Student: What surface of the target does this binder cover?

Tutor: The target is dystrophin from Callorhinchus milii, and the binder, a nanobody, lies across helices that mix hydrophobic patches with polar and positively charged side chains. All structures and binding effects here are predictions, not experimental findings.

Student: The target sequence is: KVLFITKNKLNGLGPHIIVHLFLYKTTKELQDGIGSQHAVVTSLNVTGKEIIDQSSTADAGILKEKLSSLNRRWQGVCRQVDARKKRLEEDKTLLSELQKDLKEFNCWLEEGERIVRIELVPGNEQNLKDSLETVKLQVDEIPS

The starting nanobody is: EVQLVESGGGLVQAGGSLRLSCVASGIIISISALAWYRQPPGNERDWVATILPGLIFYADSVKGRFTVSRDNAKNTLYLQMNSLEPEDTATYYCWDPENGIWGQGTLVTVSS

In silico complex, binder last:
């Protein structure tokens, strides 16, 4: 009964934690990409304006809309990555505390496993060990 | 301001298919984590699927029948639902865990 409740609780944590860990890992890559593309976006705006100035009214309208769409998406990416970085910096302390709590929980499960091993069938013991190893791997992958 | 708007719900016979859409504004979905949840009548919201850049996770109850995809140009997330069962009847929600934003939901009714 304790093993069943513990296993269900661990399964409920996985998707949420994985989302935050993945977003944290990819934020550095996105920041580097923004830095490397800034000059390209600037150049496209300058060149785009020159082409627009030399184009027919109909073609200029199409090009203005494409350039406006580019700039909206660029600004959207920059804002979203900056906001994500700020949230992840705020969450760093929370992640450290979660890591500590999971280590304490693992110790509790290992003590429970020792007690249960005396009184239960071997299949239950292996399931508990598998669950503990999965949780330890997820905790060890959280950056600190 | 982040908004998520679901559409595509309706009445469908068991065994049928339906595609739901979630149009996002205020976020760029190609760099976002998004999820589908559903709320059966009189019950709590249940997780259906989560999409990350490059990864998709499904609840066991929908694995092999539901498929999540994105259209980055339209900033739209999709849920393709096949082999629908009456137990799939629910209001389906799009969820942005990063910003804490839910859509308004779209009702799917699967008749026997």
């Amino acid at each position: 009964k304790v093993l069943f409740i513990t296993k269900n609780k661990l399964n409920g944590l996985g998707p949420h934690i994985i989302v935050h860990l993945f977003l944290y890992k990819t934020t550095k890559e996105l920041q580097d990409g923004i830095g490397s593309q800034h000059a390209v976006v600037t150049s496209l705006n300058v060149t785009g304006k020159e082409i627009i100035d030399q184009s027919s009214t109909a073609d200029a309208g199409i090009l203005k809309e494409k350039l406006s769409s580019l700039n909206r998406r660029w600004q959207g990416v920059c804002r979203q990555v900056d906001a994500r970085k700020k949230r992840l910096e705020e969450d760093k302390t929370l992640l450290s505390e979660l890591q500590k709590d999971l280590k304490e929980f693992n110790c509790w499960l290992e003590e429970g496993e020792r007690i249960v091993r005396i009184e239960l069938v071997p299949g239950n013991e292996q399931n508990l060990k598998d669950s503990l190893e999965t949780v330890k791997l997820q905790v060890d992958e959280i950056p600190s | 301001e982040v908004q998520l708007v679901e559409s595509g719900g309706g009445l469908v016979q068991a065994g049928g298919s339906l595609r739901l859409s979630c149009v996002a504004s205020g976020i760029i979905i190609s760099i976002s984590a998004l999820a589908w949840y559903r709320q059966p009548p009189g019950n709590e919201r249940d997780w259906v699927a989560t999409i990350l850049p490059g990864l998709i996770f499904y609840a066991d109850s929908v694995k092999g029948r539901f498929t999540v995809s994105r259209d980055n140009a339209k900033n739209t997330l999709y849920l393709q639902m096949n082999s629908l069962e009456p137990e799939d009847t629910a209001t389906y929600y799009c969820w942005d865990p990063e910003n804490g934003i839910w859509g308004q939901g779209t009702l799917v009714t699967v008749s026997s």

Numbering is sequential along each chain, with no antibody scheme, and every mutation is in the binder. What does I28L+T50S+P53K do to predicted affinity?

Tutor: It lowers it. In the starting design, Ile28 in CDR1 rests on the target's Gly76 and Val77, while in CDR2 Thr50 grazes its Val19 and Pro53 meets its Phe22. The mutant has no reliable pose to explain the loss. The starting design remains the template, our best design so far.

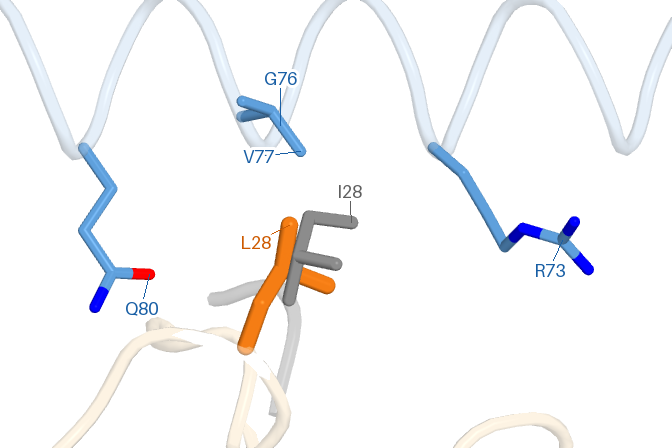
I28L beside target Gly76, Val77 and Gln80, with the old side chain gray, the new one orange and target residues blue. Here and below, any dashes link polar atoms that lie close in one sampled model; the description keeps to bonds found in a majority of the models.

Student: True or false: with I31V+L52Y+L55F, predicted binding falls below the template's.

Tutor: True. Ile31 nestles against the target's Leu30, Val77 and Gln80, and Leu52 against its Val19 and Phe22; binder Leu55 has no steady partner. Resizing these side chains may spoil the fit, but the mutant cannot be placed with confidence.

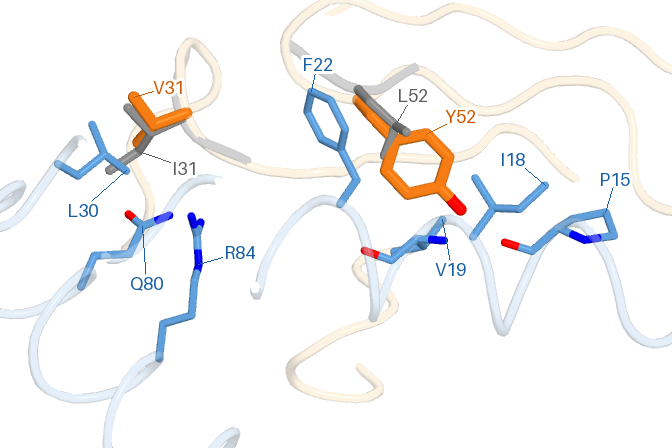
L52Y and I31V laid onto the template's pose, near target Val19, Phe22 and Leu30.

Student: Imagine the template with only F57N+E98D. How does its affinity compare?

Tutor: It is predicted to be higher, so this becomes the template. In CDR2, Phe57 touches target Ile18, whereas Asn57 hydrogen-bonds to target His16 and meets Val19. In CDR3, the shorter Asp98 keeps Glu98's salt bridge to target Arg84 but gives up Leu23 and Arg87. The pose shifts, bringing framework Trp47 onto target Leu13 and His16 and letting binder Thr50 hydrogen-bond to Leu13's backbone. That seating may explain the gain, though neither mutation is isolated.

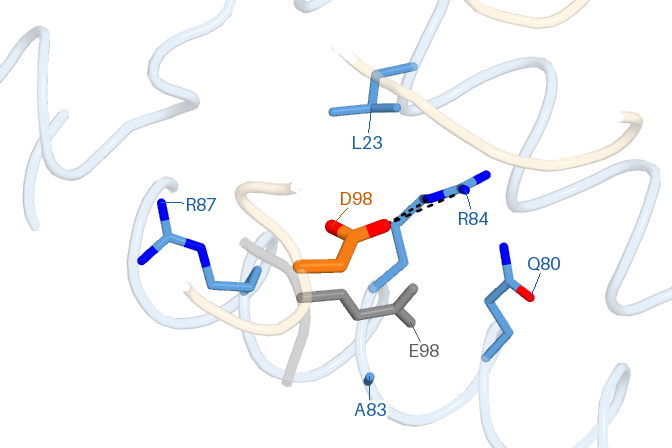
E98D with target Leu23, Arg84 and Arg87.

Student: Is I31M+P97I a stronger or weaker predicted binder than this template?

Tutor: Far weaker, with no dependable pose. Ile31 fits against target Leu30 and Val77, and Pro97 in CDR3 against target Leu13. Losing isoleucine's branched shape or proline's rigidity could be responsible.

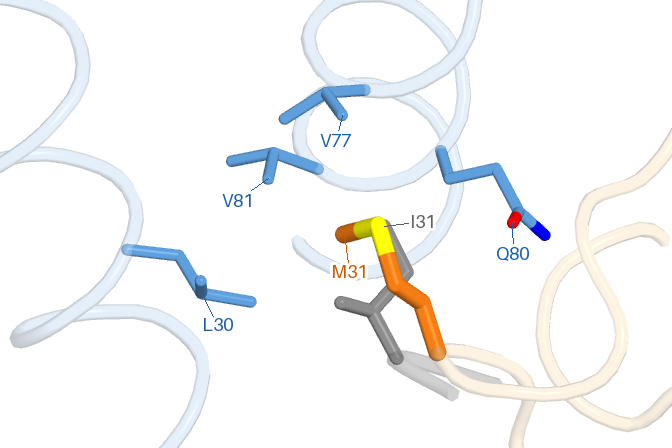
I31M with target Leu30, Val77 and Gln80.

Student: Does S32N give better predicted affinity?

Tutor: No, much poorer. Ser32 in CDR1 hydrogen-bonds to target Gln80. Asparagine can form such bonds too, so its extra bulk may be the trouble, although no convincing pose confirms that.

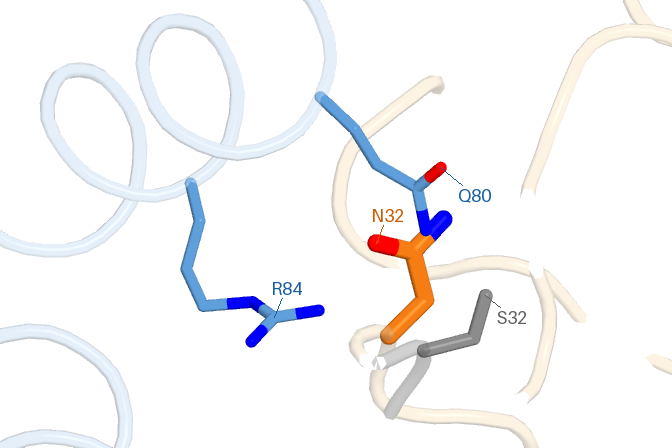
S32N laid onto the template's pose, near target Gln80 and Arg84.

Student: What does I31L+D98N do to computed affinity?

Tutor: It lowers it sharply and leaves the pose uncertain. Neutral asparagine cannot keep Asp98's salt bridge with target Arg84, and leucine would present a different shape to target Leu30 and Val77. Either could matter.

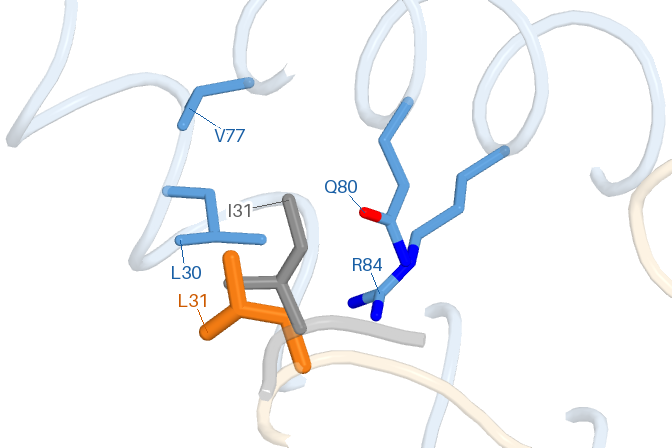
I31L with target Leu30, Val77 and Arg84.

Student: True or false: I28D+P97M+D98E weakens predicted binding.

Tutor: True. Asp28 gains a salt bridge to target Arg73, Met97 trades target Leu13 for Val19, and Glu98 reaches target Arg87 again. But the pose shifts, and binder Trp47 leaves the target loop around Leu13. The added salt bridges apparently cannot make up for that.

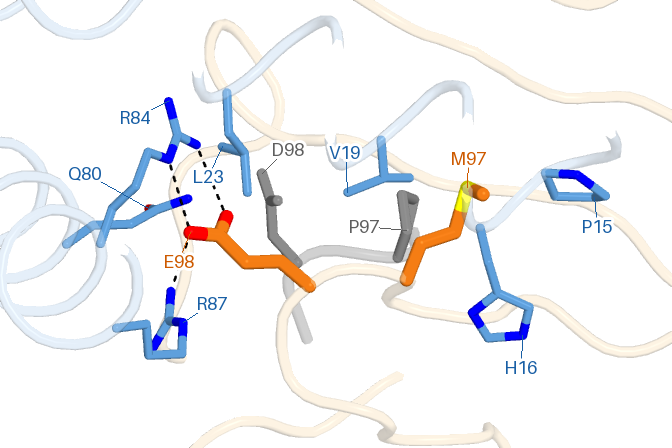
D98E and P97M with target Val19, Arg84 and Arg87.

Student: Suppose only I31L+L52V+D98E differs from the template. How does affinity compare?

Tutor: It is modelled as lower. Leu31 stops packing against target Gln80, and the smaller Val52 keeps target Phe22 but loses Leu23. Again Glu98 bridges to target Arg87, the pose moves and binder Trp47 loses the loop, suggesting that the longer acid can favor a poorer seating.

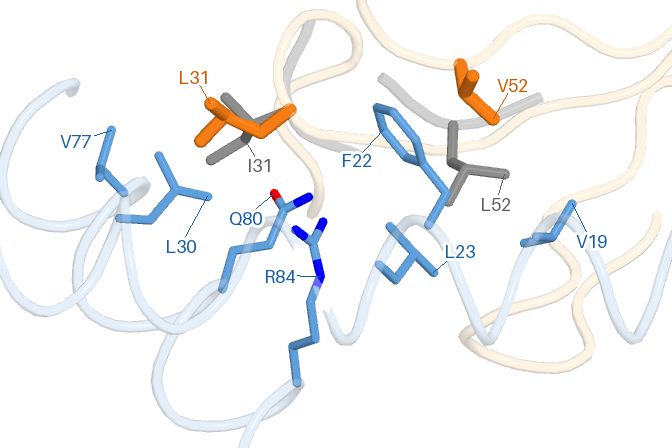
I31L and L52V with target Phe22, Leu23, Leu30 and Val77.

Student: Is S32R+A35G+L52I expected to bind more strongly or more weakly?

Tutor: Far more weakly, with no trustworthy pose. In the template, Ser32 bonds to target Gln80, Ala35 brushes the target loop, and Leu52 lies against target Phe22 and Leu23. Arginine may crowd the serine's site, as asparagine might, but it is not tested alone.

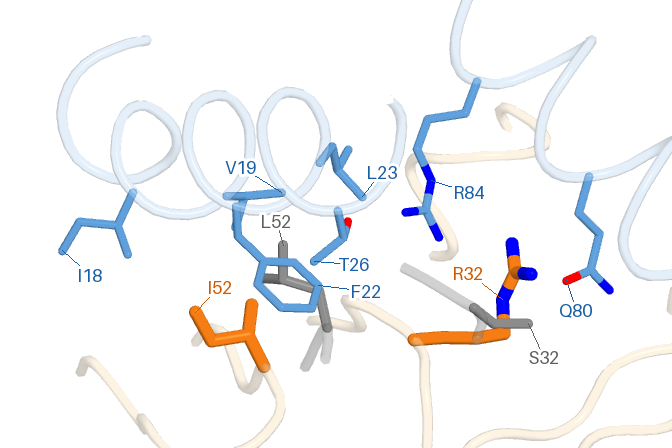
L52I and S32R with target Phe22, Leu23 and Gln80.

Student: Does L52F+G54R+W95M improve predicted affinity?

Tutor: No, it is much poorer. The CDR2 mutations add bulk near target Phe22, and methionine replaces the CDR3 ring that covers target Gly12. Crowding and lost packing are plausible, but the mutant's placement is unresolved.

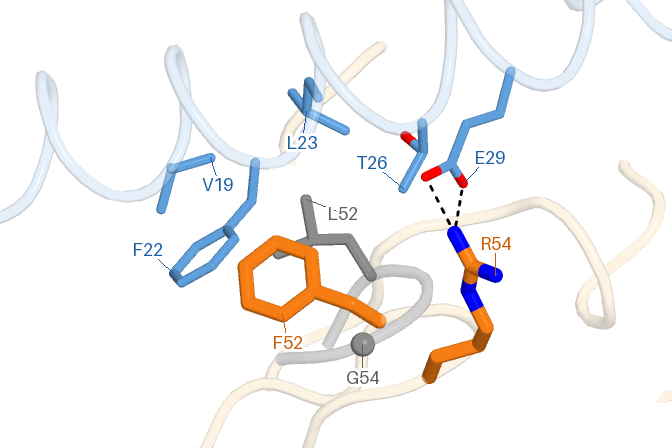
L52F and G54R with target Phe22, Leu23 and Thr26.

Student: What does T50V+W95D+P97D do to modelled affinity?

Tutor: It lowers it. Asp97 gains a salt bridge to target Arg87, but Val50 lacks the hydroxyl that bonds to target Leu13's backbone, and Asp95 loses target Gly12. Once more, the loop seems worth more than an extra charge pair.

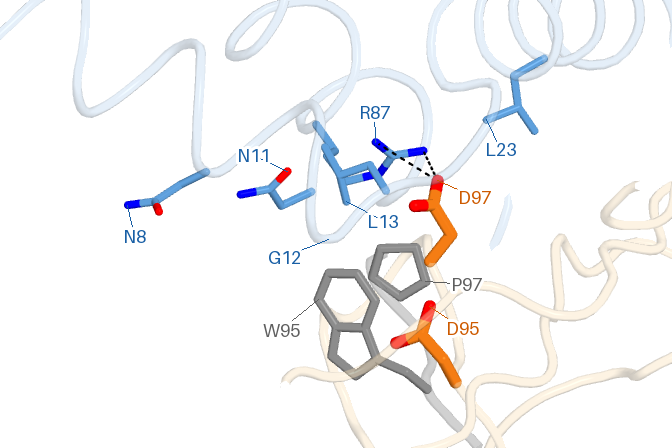
P97D and W95D with target Gly12, Leu13 and Arg87.

Student: True or false: L55Q is predicted to bind less well than the template.

Tutor: True, far less well. In this template, Leu55 in CDR2 covers target Ile18, Val19 and Phe22. Polar glutamine probably suits that greasy patch poorly, though no firm pose emerges.

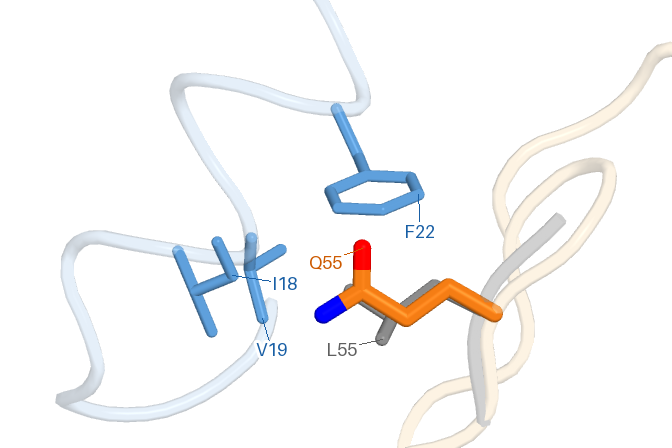
L55Q laid onto the template's pose, near target Ile18, Val19 and Phe22.

Student: Picture the template with just P97Y. How does affinity compare?

Tutor: It is predicted to be higher, and the mutation is carried forward. Proline packs only against target Leu13. Tyrosine keeps that, reaches the target's Leu23, Arg84, Arg87 and Leu88, and hydrogen-bonds to its Asp91. The ring seems to fill the space between loop and helices while offering a polar tip. Binder Asp98 also gains a hydrogen bond to target Gln80.

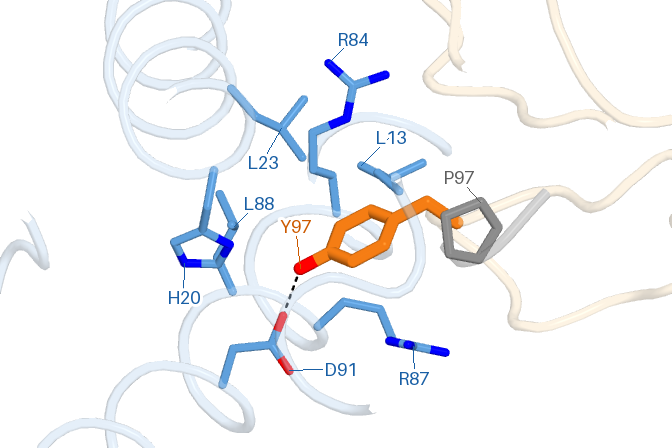
P97Y with target Leu13, Leu23, Leu88 and Asp91.

Student: Is I27L stronger or weaker in the predictions?

Tutor: Neither, it is about on par, so the template stays. Ile27 in CDR1 leans on target Gln80 and leucine only skims it, suggesting that this contact contributes little.

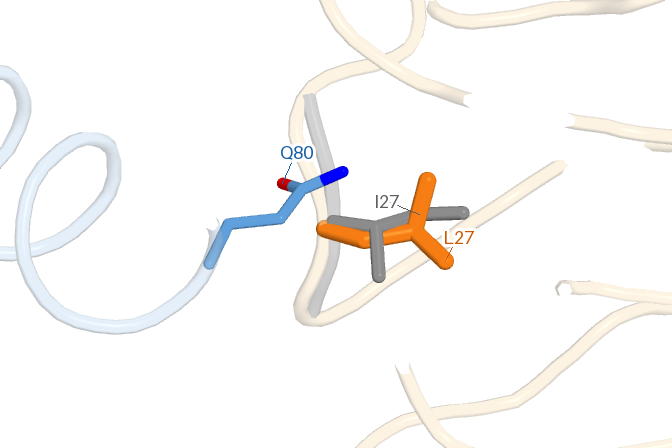
I27L with target Gln80.

Student: Does P53R+N99Y+G100N give better computed affinity?

Tutor: Yes, and it becomes the template. The old residues hardly reach the target. Now Arg53 lies along target Phe22 and Thr26 and forms a salt bridge with Glu29. In CDR3, Tyr99 covers target Gln80 and Ala83, and Asn100 meets target Arg87. The wider footprint probably helps, but the credit belongs to the set.

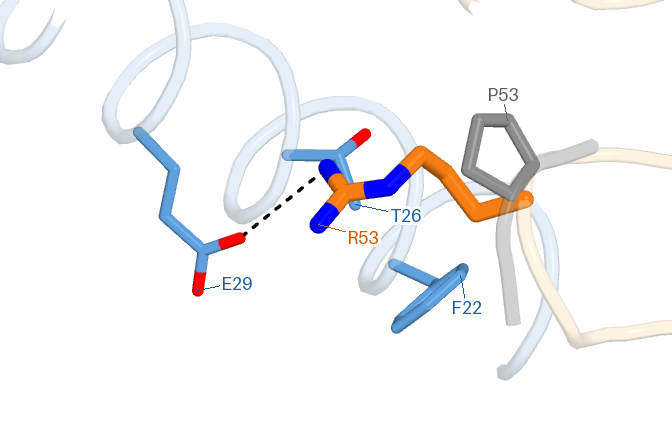
P53R with target Phe22, Thr26 and Glu29.

Student: What does Y97N+D98N+Y99N do to predicted affinity?

Tutor: It lowers it greatly, and no reliable pose remains. CDR3 loses both tyrosine rings and the charge that pairs with target Arg84, and small neutral amides presumably cannot stand in for them all.

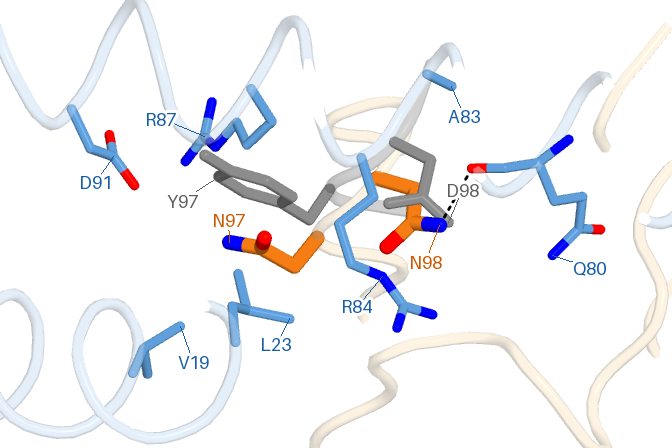
Y97N and D98N with target Gln80, Arg84 and Asp91.

Student: True or false: L55E+D98E reduces modelled binding.

Tutor: True, by a wide margin. Glu55 loses leucine's contacts with target Val19 and Phe22, consistent with L55Q. Glu98 keeps the salt bridge to target Arg84 but loses the hydrogen bond to Gln80, which may add to the cost.

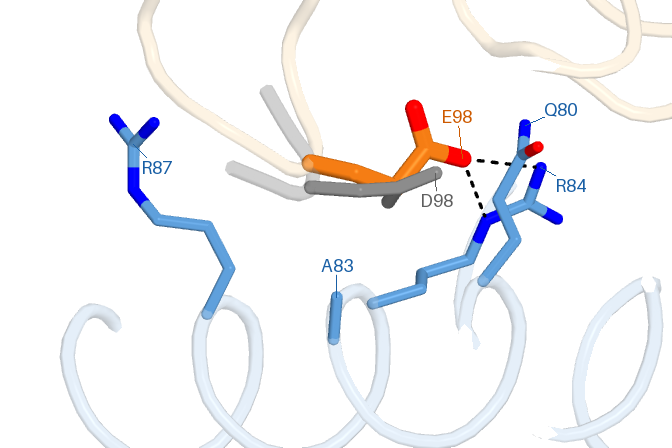
D98E with target Gln80, Ala83 and Arg84.

Student: Imagine R53K as the only difference. How does affinity compare?

Tutor: It is predicted to be roughly unchanged, and the template keeps arginine. Lysine loses target Thr26 but retains Phe22 and the Glu29 salt bridge, so either long, positive side chain seems to serve.

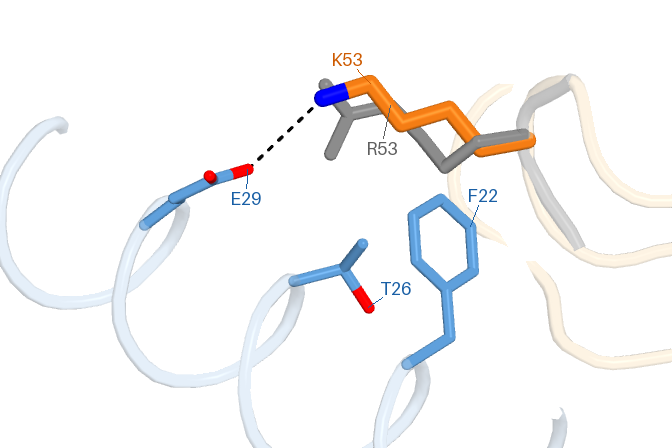
R53K with target Phe22, Thr26 and Glu29.

Student: Which design is best overall?

Tutor: The one carrying P53R+F57N+P97Y+E98D+N99Y+G100N. It is predicted to bind far better than the start, with moderate confidence in its interface. Its sequence is: EVQLVESGGGLVQAGGSLRLSCVASGIIISISALAWYRQPPGNERDWVATILRGLINYADSVKGRFTVSRDNAKNTLYLQMNSLEPEDTATYYCWDYDYNIWGQGTLVTVSS

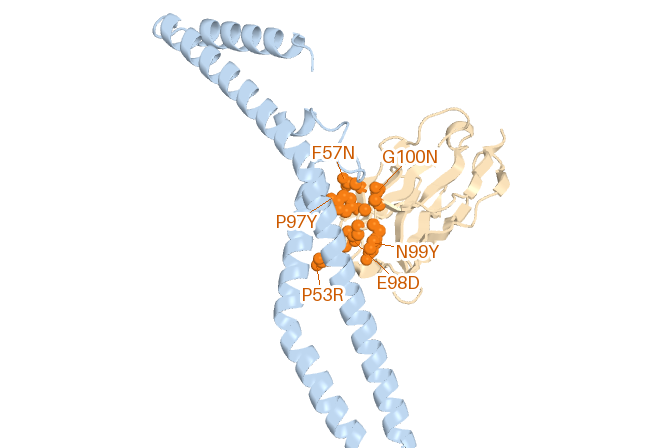
The final complex, with the target pale blue, the binder pale orange and side chains that differ from the start as orange spheres.

Student: What does this target want from a binder?

Tutor: The predictions favor holding its loop and helices together. Binder Trp47, Thr50, Asn57 and Trp95 offer rings and hydrogen bonds to the target loop from Gly12 to His16, and a large aromatic, Tyr97, spans from there to the helices. Hydrophobic Leu52 and Leu55 suit the patch around target Phe22, as Ile28 and Ile31 suit that around target Val77. Small, polar Ser32 and short, acidic Asp98 serve target Gln80 and Arg84. At the edges, the favored design has a positive residue at 53 facing target Glu29, with binder Tyr99 and Asn100 extending the packing.

The predictions argue against a polar residue at binder position 55, more bulk at 32, and salt bridges gained at the loop's expense. Replacing the binder's Ile31, Leu52 or Asp98 also looks unfavorable, though that evidence comes only from combined mutations.